Single-residue replacements in a minibinder against a YdhG-like protein

The target was a bacterial YdhG-like domain-containing protein.

Target sequence: MKNPDVDAWLRAYDNPMKPVLEATRELILRADARIGETIKWQAPTFEYKGNLASFFPKAKKHASLMFHKGALIPGAFPNLEGDGKEARSFKIASLDDLAQKETELRSIVKAWCDLRDEA

Starting binder sequence: GLEELKEKIKKFAKFLVDILIKNKANDPKVQSAAMKKLLDFFDKMREELKEMIEEPDEEKENELEDYLEKISTDFVLVLEKLENQ

Structure prediction before any mutation:
Amino acid sequence: MKNPDVDAWLRAYDNPMKPVLEATRELILRADARIGETIKWQAPTFEYKGNLASFFPKAKKHASLMFHKGALIPGAFPNLEGDGKEARSFKIASLDDLAQKETELRSIVKAWCDLRDEA
Amino acid sequence: GLEELKEKIKKFAKFLVDILIKNKANDPKVQSAAMKKLLDFFDKMREELKEMIEEPDEEKENELEDYLEKISTDFVLVLEKLENQ
Repeated sequence: MKNPDVDAWLRAYDNPMKPVLEATRELILRADARIGETIKWQAPTFEYKGNLASFFPKAKKHASLMFHKGALIPGAFPNLEGDGKEARSFKIASLDDLAQKETELRSIVKAWCDLRDEA
Repeated sequence: GLEELKEKIKKFAKFLVDILIKNKANDPKVQSAAMKKLLDFFDKMREELKEMIEEPDEEKENELEDYLEKISTDFVLVLEKLENQ
């Protein structure tokens, strides 16, 4: 179910990437019914038994997601980028780019929820 | 230009401060540790951004956004870990 705090945040969000961020939000929420959303660290944050990802809202060339424990999510995800110990970045440049990355992003979300249910 | 880059950095710094202030961490020890980390991030930003200012163009602008995203990510991870202690 959509969280009104995220709706309010989006209404106030003045950024050229807003349409891509909105579409990404819808995709993540549809990917697995277990996913919830809230506002943390001044950004939309997706969660299920822990934080999955938060938007970086200052980016103007991408809708950019930081996956808090992206390194721990089982699977091979080329667009889950970075070399940090735990965190990864997933960048979406346009609605066309989102469409190209949709299957991967849905798989990431489902793999996270399955991982957290196994714990 | 240079003034536009400085304003972008100033707005980002305010964004990081807002993350800390509005994080609702009421434990003074958590707030103090988070503030100390934030100041370390500001010192690091000052040193590293000097190099990016010399030749402002679209490539440098993209590098700046990636760098700022990394700083924001690291700060959020610090706050998350402090909350779980």

All structures and binding effects below were predicted computationally, and experiments might show otherwise.

The first step, Glu80→Asp, shortened a side chain in the binder's third helix that lay against target Trp41 and hydrogen-bonded to target Asn51. It was predicted to be very harmful, and the starting design remained the parent. Asp80 kept these contacts, but binder Glu65 lost its hold on target Ala59 and Lys60, and binder Glu69 its salt bridge to target Lys91. Reaching the same partners with a shorter side chain may have displaced the helix.

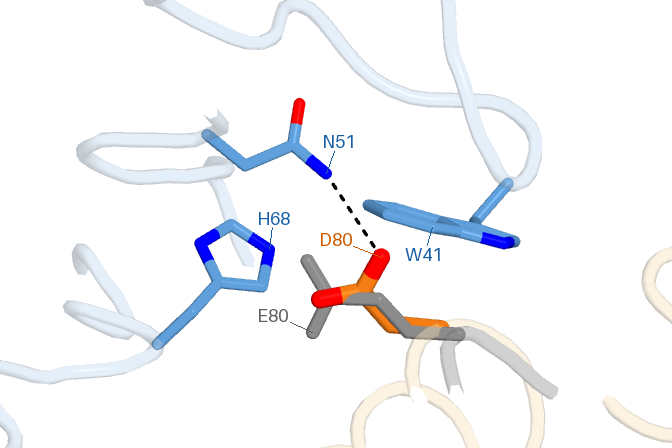
Glu80→Asp, with the old side chain in gray, the new one in orange, and target Trp41, Asn51 and His68 in blue. Each close-up shows one of several predicted models, with close polar atoms joined by dashes; only those that persist from model to model count as bonds in the text.

Glu69→Ile replaced a third-helix residue that touched target Phe56, hydrogen-bonded to target Ser64 and Ser89, and paired with target Lys91. The replacement was predicted to impair binding and was dropped. Isoleucine retained only the Phe56 contact, suggesting that the polar interactions mattered.

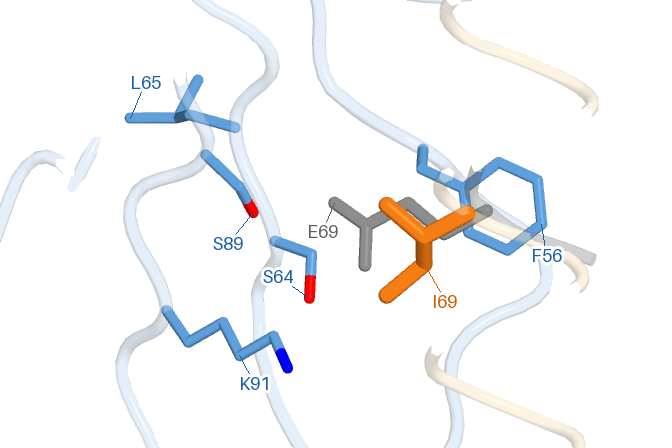
Glu69→Ile near target Phe56, Ser64, Ser89 and Lys91.

In the binder's second helix, Lys37→Ala removed a charged side chain that had no stable contact with the target. This step was predicted to be helpful, and the variant became the parent. Ala37 made no stable contact either, but the binder shifted on the target. Its second helix gained hydrogen bonds from Gln31 to target Trp41 and from Ser32 to target Gln42. In its first helix, Phe12 left target Phe56, and Phe15 left target Gln42 and Pro57. The benefit probably came indirectly, through this repositioning.

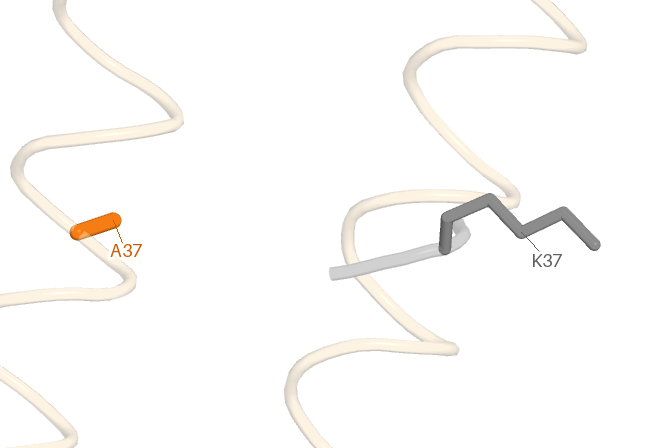
Lys37→Ala, with the earlier binder superimposed on the new pose and no target residue near enough to draw.

Glu69→Tyr revisited the binder glutamate, which now touched Phe56, bonded to Ser64 and paired with Lys91 of the target. Tyrosine was predicted to be harmless but offered no gain, so the parent stood. It rested against target Phe56, Ser64 and Ser89 and hydrogen-bonded to Ser89 and the backbone of target Leu65. These bonds, which an isoleucine side chain cannot make, may have offset the lost salt bridge.

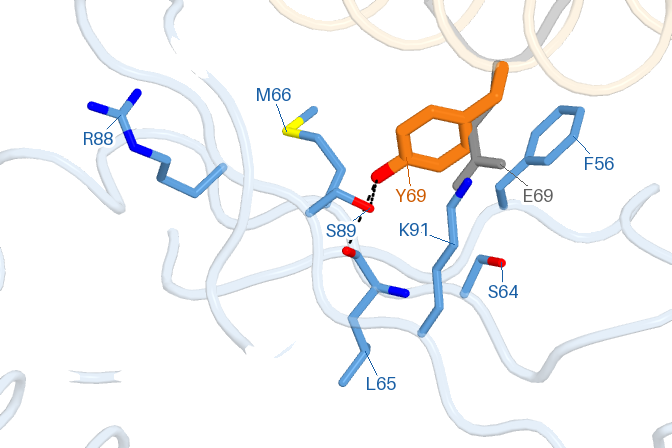
Glu69→Tyr among target Phe56, Ser64, Leu65, Ser89 and Lys91.

Leu79→Tyr enlarged a third-helix residue that leaned on target Trp41. Binding was predicted to be severely impaired, and leucine was kept. The tyrosine only grazed Trp41. Binder Leu77 lost contact with target Met66 and His68, while binder Glu80 gained a hydrogen bond to His68 but lost its salt bridge to target Lys69. The bulky ring probably fitted poorly and disturbed its neighbors.

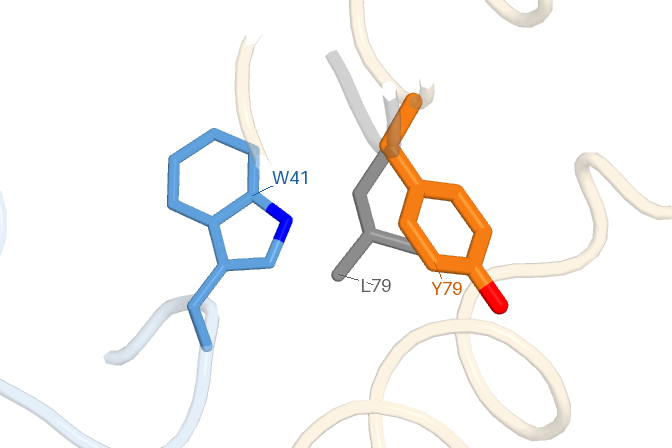
Leu79→Tyr beside target Trp41.

Met35→Leu exchanged hydrophobic side chains in the second helix, where methionine lay against target Trp41 and Gln42. Predicted to be very harmful, it was discarded. Leucine touched the same residues, but the hydrogen bonds from binder Gln31 and Ser32 to them disappeared. A branched side chain may have been unable to settle as closely as the flexible methionine.

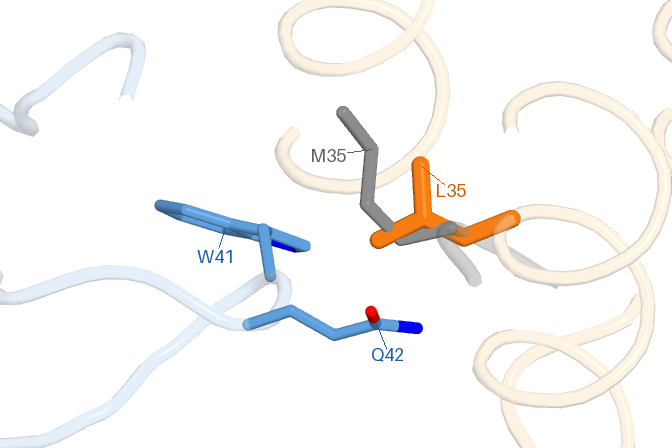
Met35→Leu with target Trp41 and Gln42.

Leu79→Phe again replaced the binder leucine resting on target Trp41. It was predicted to impair binding, though less than tyrosine, and was not retained. Phenylalanine stayed in contact with Trp41, but binder Glu80 no longer did. Ring bulk thus seemed unfavorable here, with the tyrosine hydroxyl perhaps adding to the cost.

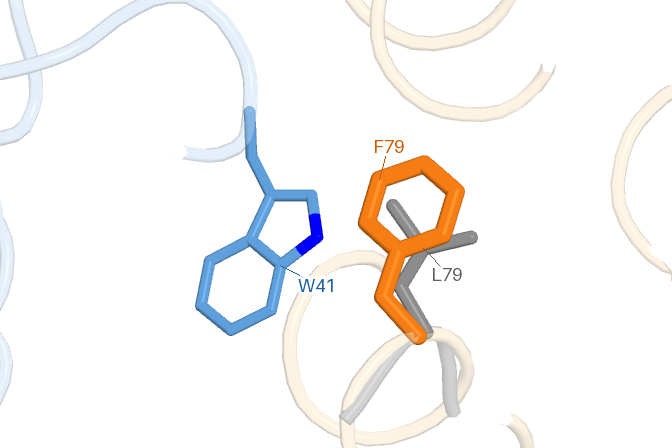
Leu79→Phe beside target Trp41.

Val76→His put a polar ring in the third helix, where valine contacted target Trp41 and Met66. This was predicted to be harmful, and the parent was unchanged. Histidine kept those contacts and added packing and a hydrogen bond with target His68, while binder Leu77 lost target Met66. The new bond may not have repaid the cost of burying a polar group against hydrophobic residues.

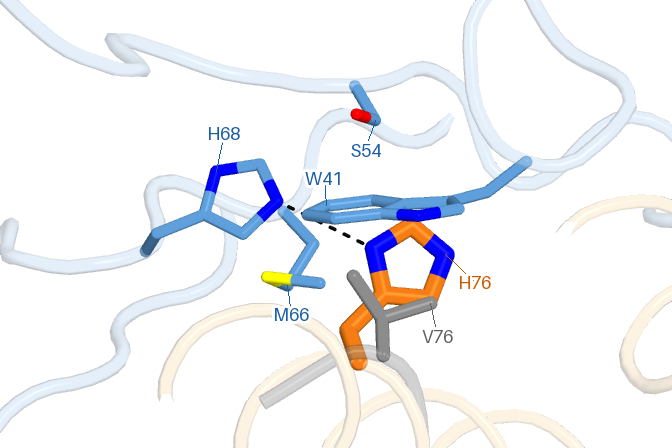
Val76→His near target Trp41, Ser54, Met66 and His68.

Ser32→Met altered a second-helix residue that hydrogen-bonded to target Gln42 through both backbone and side chain. The step was predicted to impair binding and was rejected. Methionine preserved the backbone bond and spread across target Lys40, Trp41 and Gln42, but this packing apparently did not make up for the bond from the serine hydroxyl.

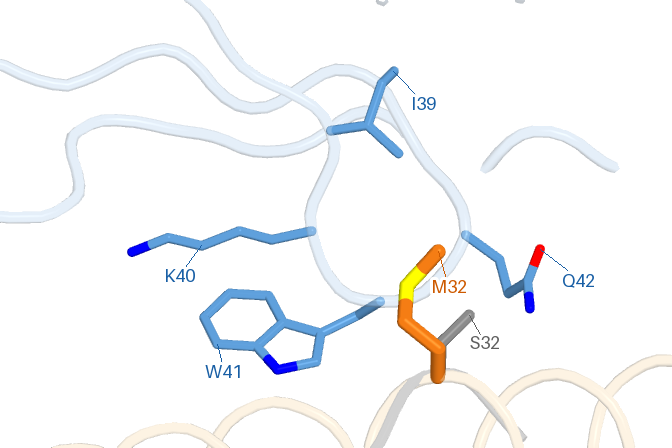
Ser32→Met alongside target Ile39, Lys40, Trp41 and Gln42.

Leu68→Pro changed a third-helix residue that only brushed target Phe56. Its predicted effect was neutral, and it was not carried forward. Proline was similarly peripheral. Binder Leu39 gained contact with target Pro57 and binder Glu65 bonded to the backbone of target Lys60, while binder Leu77 lost target Met66. Proline usually destabilizes helices, and the contacts did not clearly explain this tolerance.

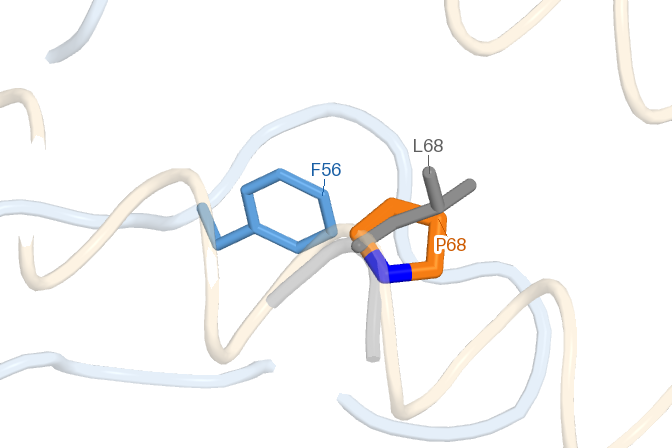
Leu68→Pro near target Phe56.

Val76→Phe placed a nonpolar ring at the binder position touching target Trp41 and Met66. It was predicted to be harmless, without displacing the parent. Phenylalanine contacted Trp41 and target Ser54 instead, amid gains and losses elsewhere. Binder Leu77 again lost target Met66, so polarity seemed a likelier cause of the histidine result than ring size or that loss.

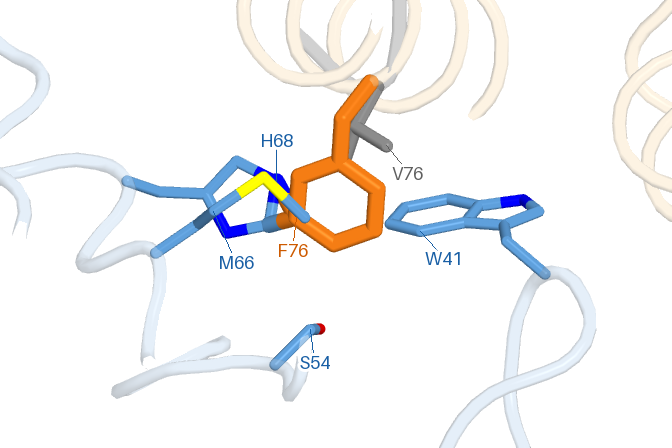
Val76→Phe near target Trp41, Ser54, Met66 and His68.

Leu39→Pro replaced a second-helix residue lying against target Gln42 and Lys58. This replacement was predicted to impair binding greatly and was set aside. Proline scarcely reached Lys58, and binder Gln31 and Ser32 lost their hydrogen bonds to target Trp41 and Gln42. Lacking a backbone amide hydrogen, proline may have distorted this part of the helix.

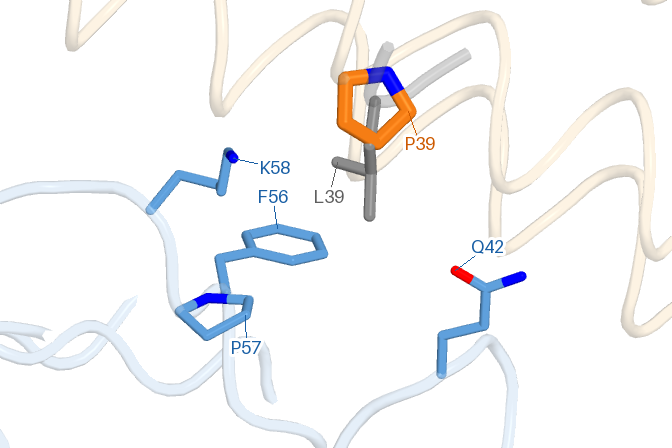
Leu39→Pro with target Gln42, Phe56, Pro57 and Lys58.

Leu39→His changed the same binder leucine, with its contacts to target Gln42 and Lys58. Histidine was predicted to improve binding, and this variant, which also carried Ala37, became the parent. The ring lay against target Pro57 and Lys58 and no longer against Gln42. Flat rings often pack well with proline, which may have outweighed a new close approach between the positive charges of binder Arg46 and target Lys58.

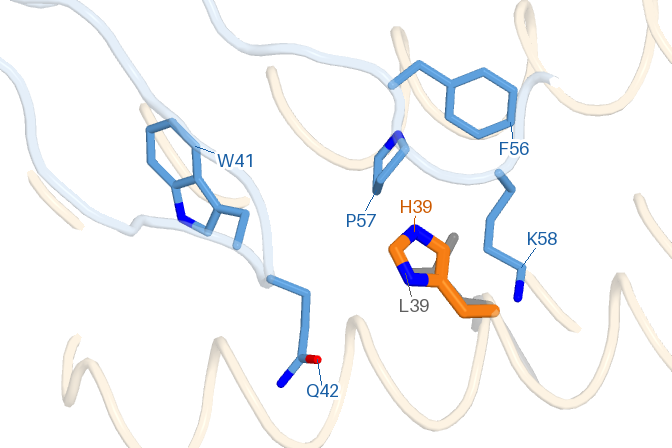
Leu39→His with target Trp41, Gln42, Phe56, Pro57 and Lys58.

Ser72→Asn lengthened a third-helix side chain touching target Phe56. Predicted binding was essentially unchanged, and serine stayed. Asparagine made the same contact, and its amide apparently found no partner on the target.

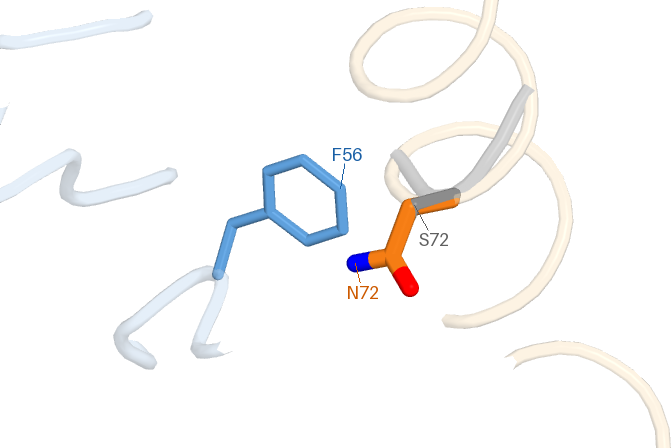
Ser72→Asn beside target Phe56.

Tyr67→Phe removed a hydroxyl from a third-helix residue with no stable target contact. The replacement was predicted to be harmless and was not adopted. Phenylalanine likewise stayed clear of the target, which probably explained the indifference.

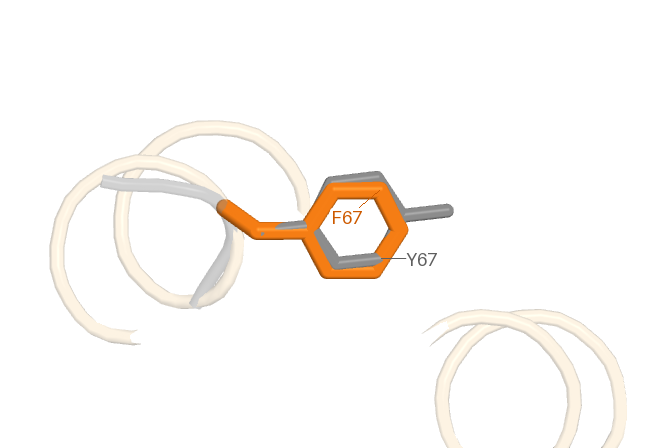
Tyr67→Phe, with no target residue near enough to draw.

Lys81→Arg swapped basic residues at a third-helix position that had no lasting target contact. It was predicted to be neutral, leaving the parent in place. Arginine formed a salt bridge with target Glu86, perhaps too exposed to water to contribute much.

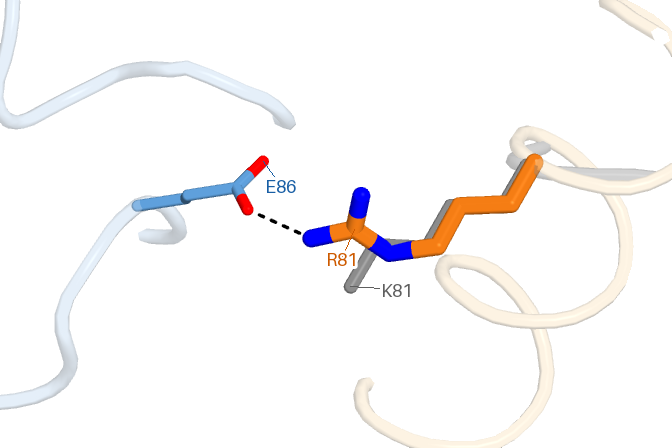
Lys81→Arg with target Glu86.

The best design overall combined Lys37→Ala and Leu39→His. It was predicted to bind far better than the starting design, and its interface was modeled with confidence.

Final binder sequence: GLEELKEKIKKFAKFLVDILIKNKANDPKVQSAAMKALHDFFDKMREELKEMIEEPDEEKENELEDYLEKISTDFVLVLEKLENQ

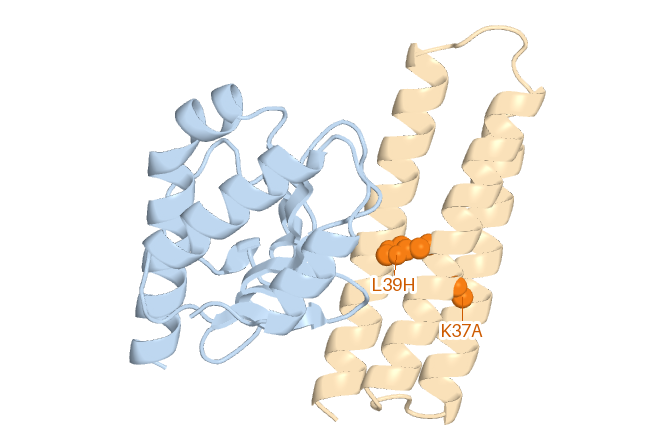
The final complex, with the target in pale blue, the binder in pale orange, and binder Ala37 and His39 as orange spheres.

The predictions favored a binder that presented its second and third helices to target Trp41, Gln42, Phe56 and Met66. In the second helix, they favored Gln31 and Ser32 for hydrogen bonding to Trp41 and Gln42, a flexible Met35 against the same residues, alanine over lysine at position 37, and histidine at 39 against target Pro57 and Lys58. In the third, they favored a hydrogen-bonding glutamate or tyrosine at 69, a nonpolar valine or phenylalanine at 76, leucine at 79 and the full reach of glutamate at 80. Binder Asp43, Asp66 and Glu83 also paired with target lysines, although their contributions were not tested.

The predictions disfavored aromatic rings at binder position 79, histidine at 76, isoleucine at 69, a shorter acid at 80, methionine at 32, leucine at 35 and proline at 39. Extra contacts at the replaced residue did not ensure better predicted binding, and the most harmful replacements, including chemically conservative ones, all came with the loss of polar interactions elsewhere in the interface.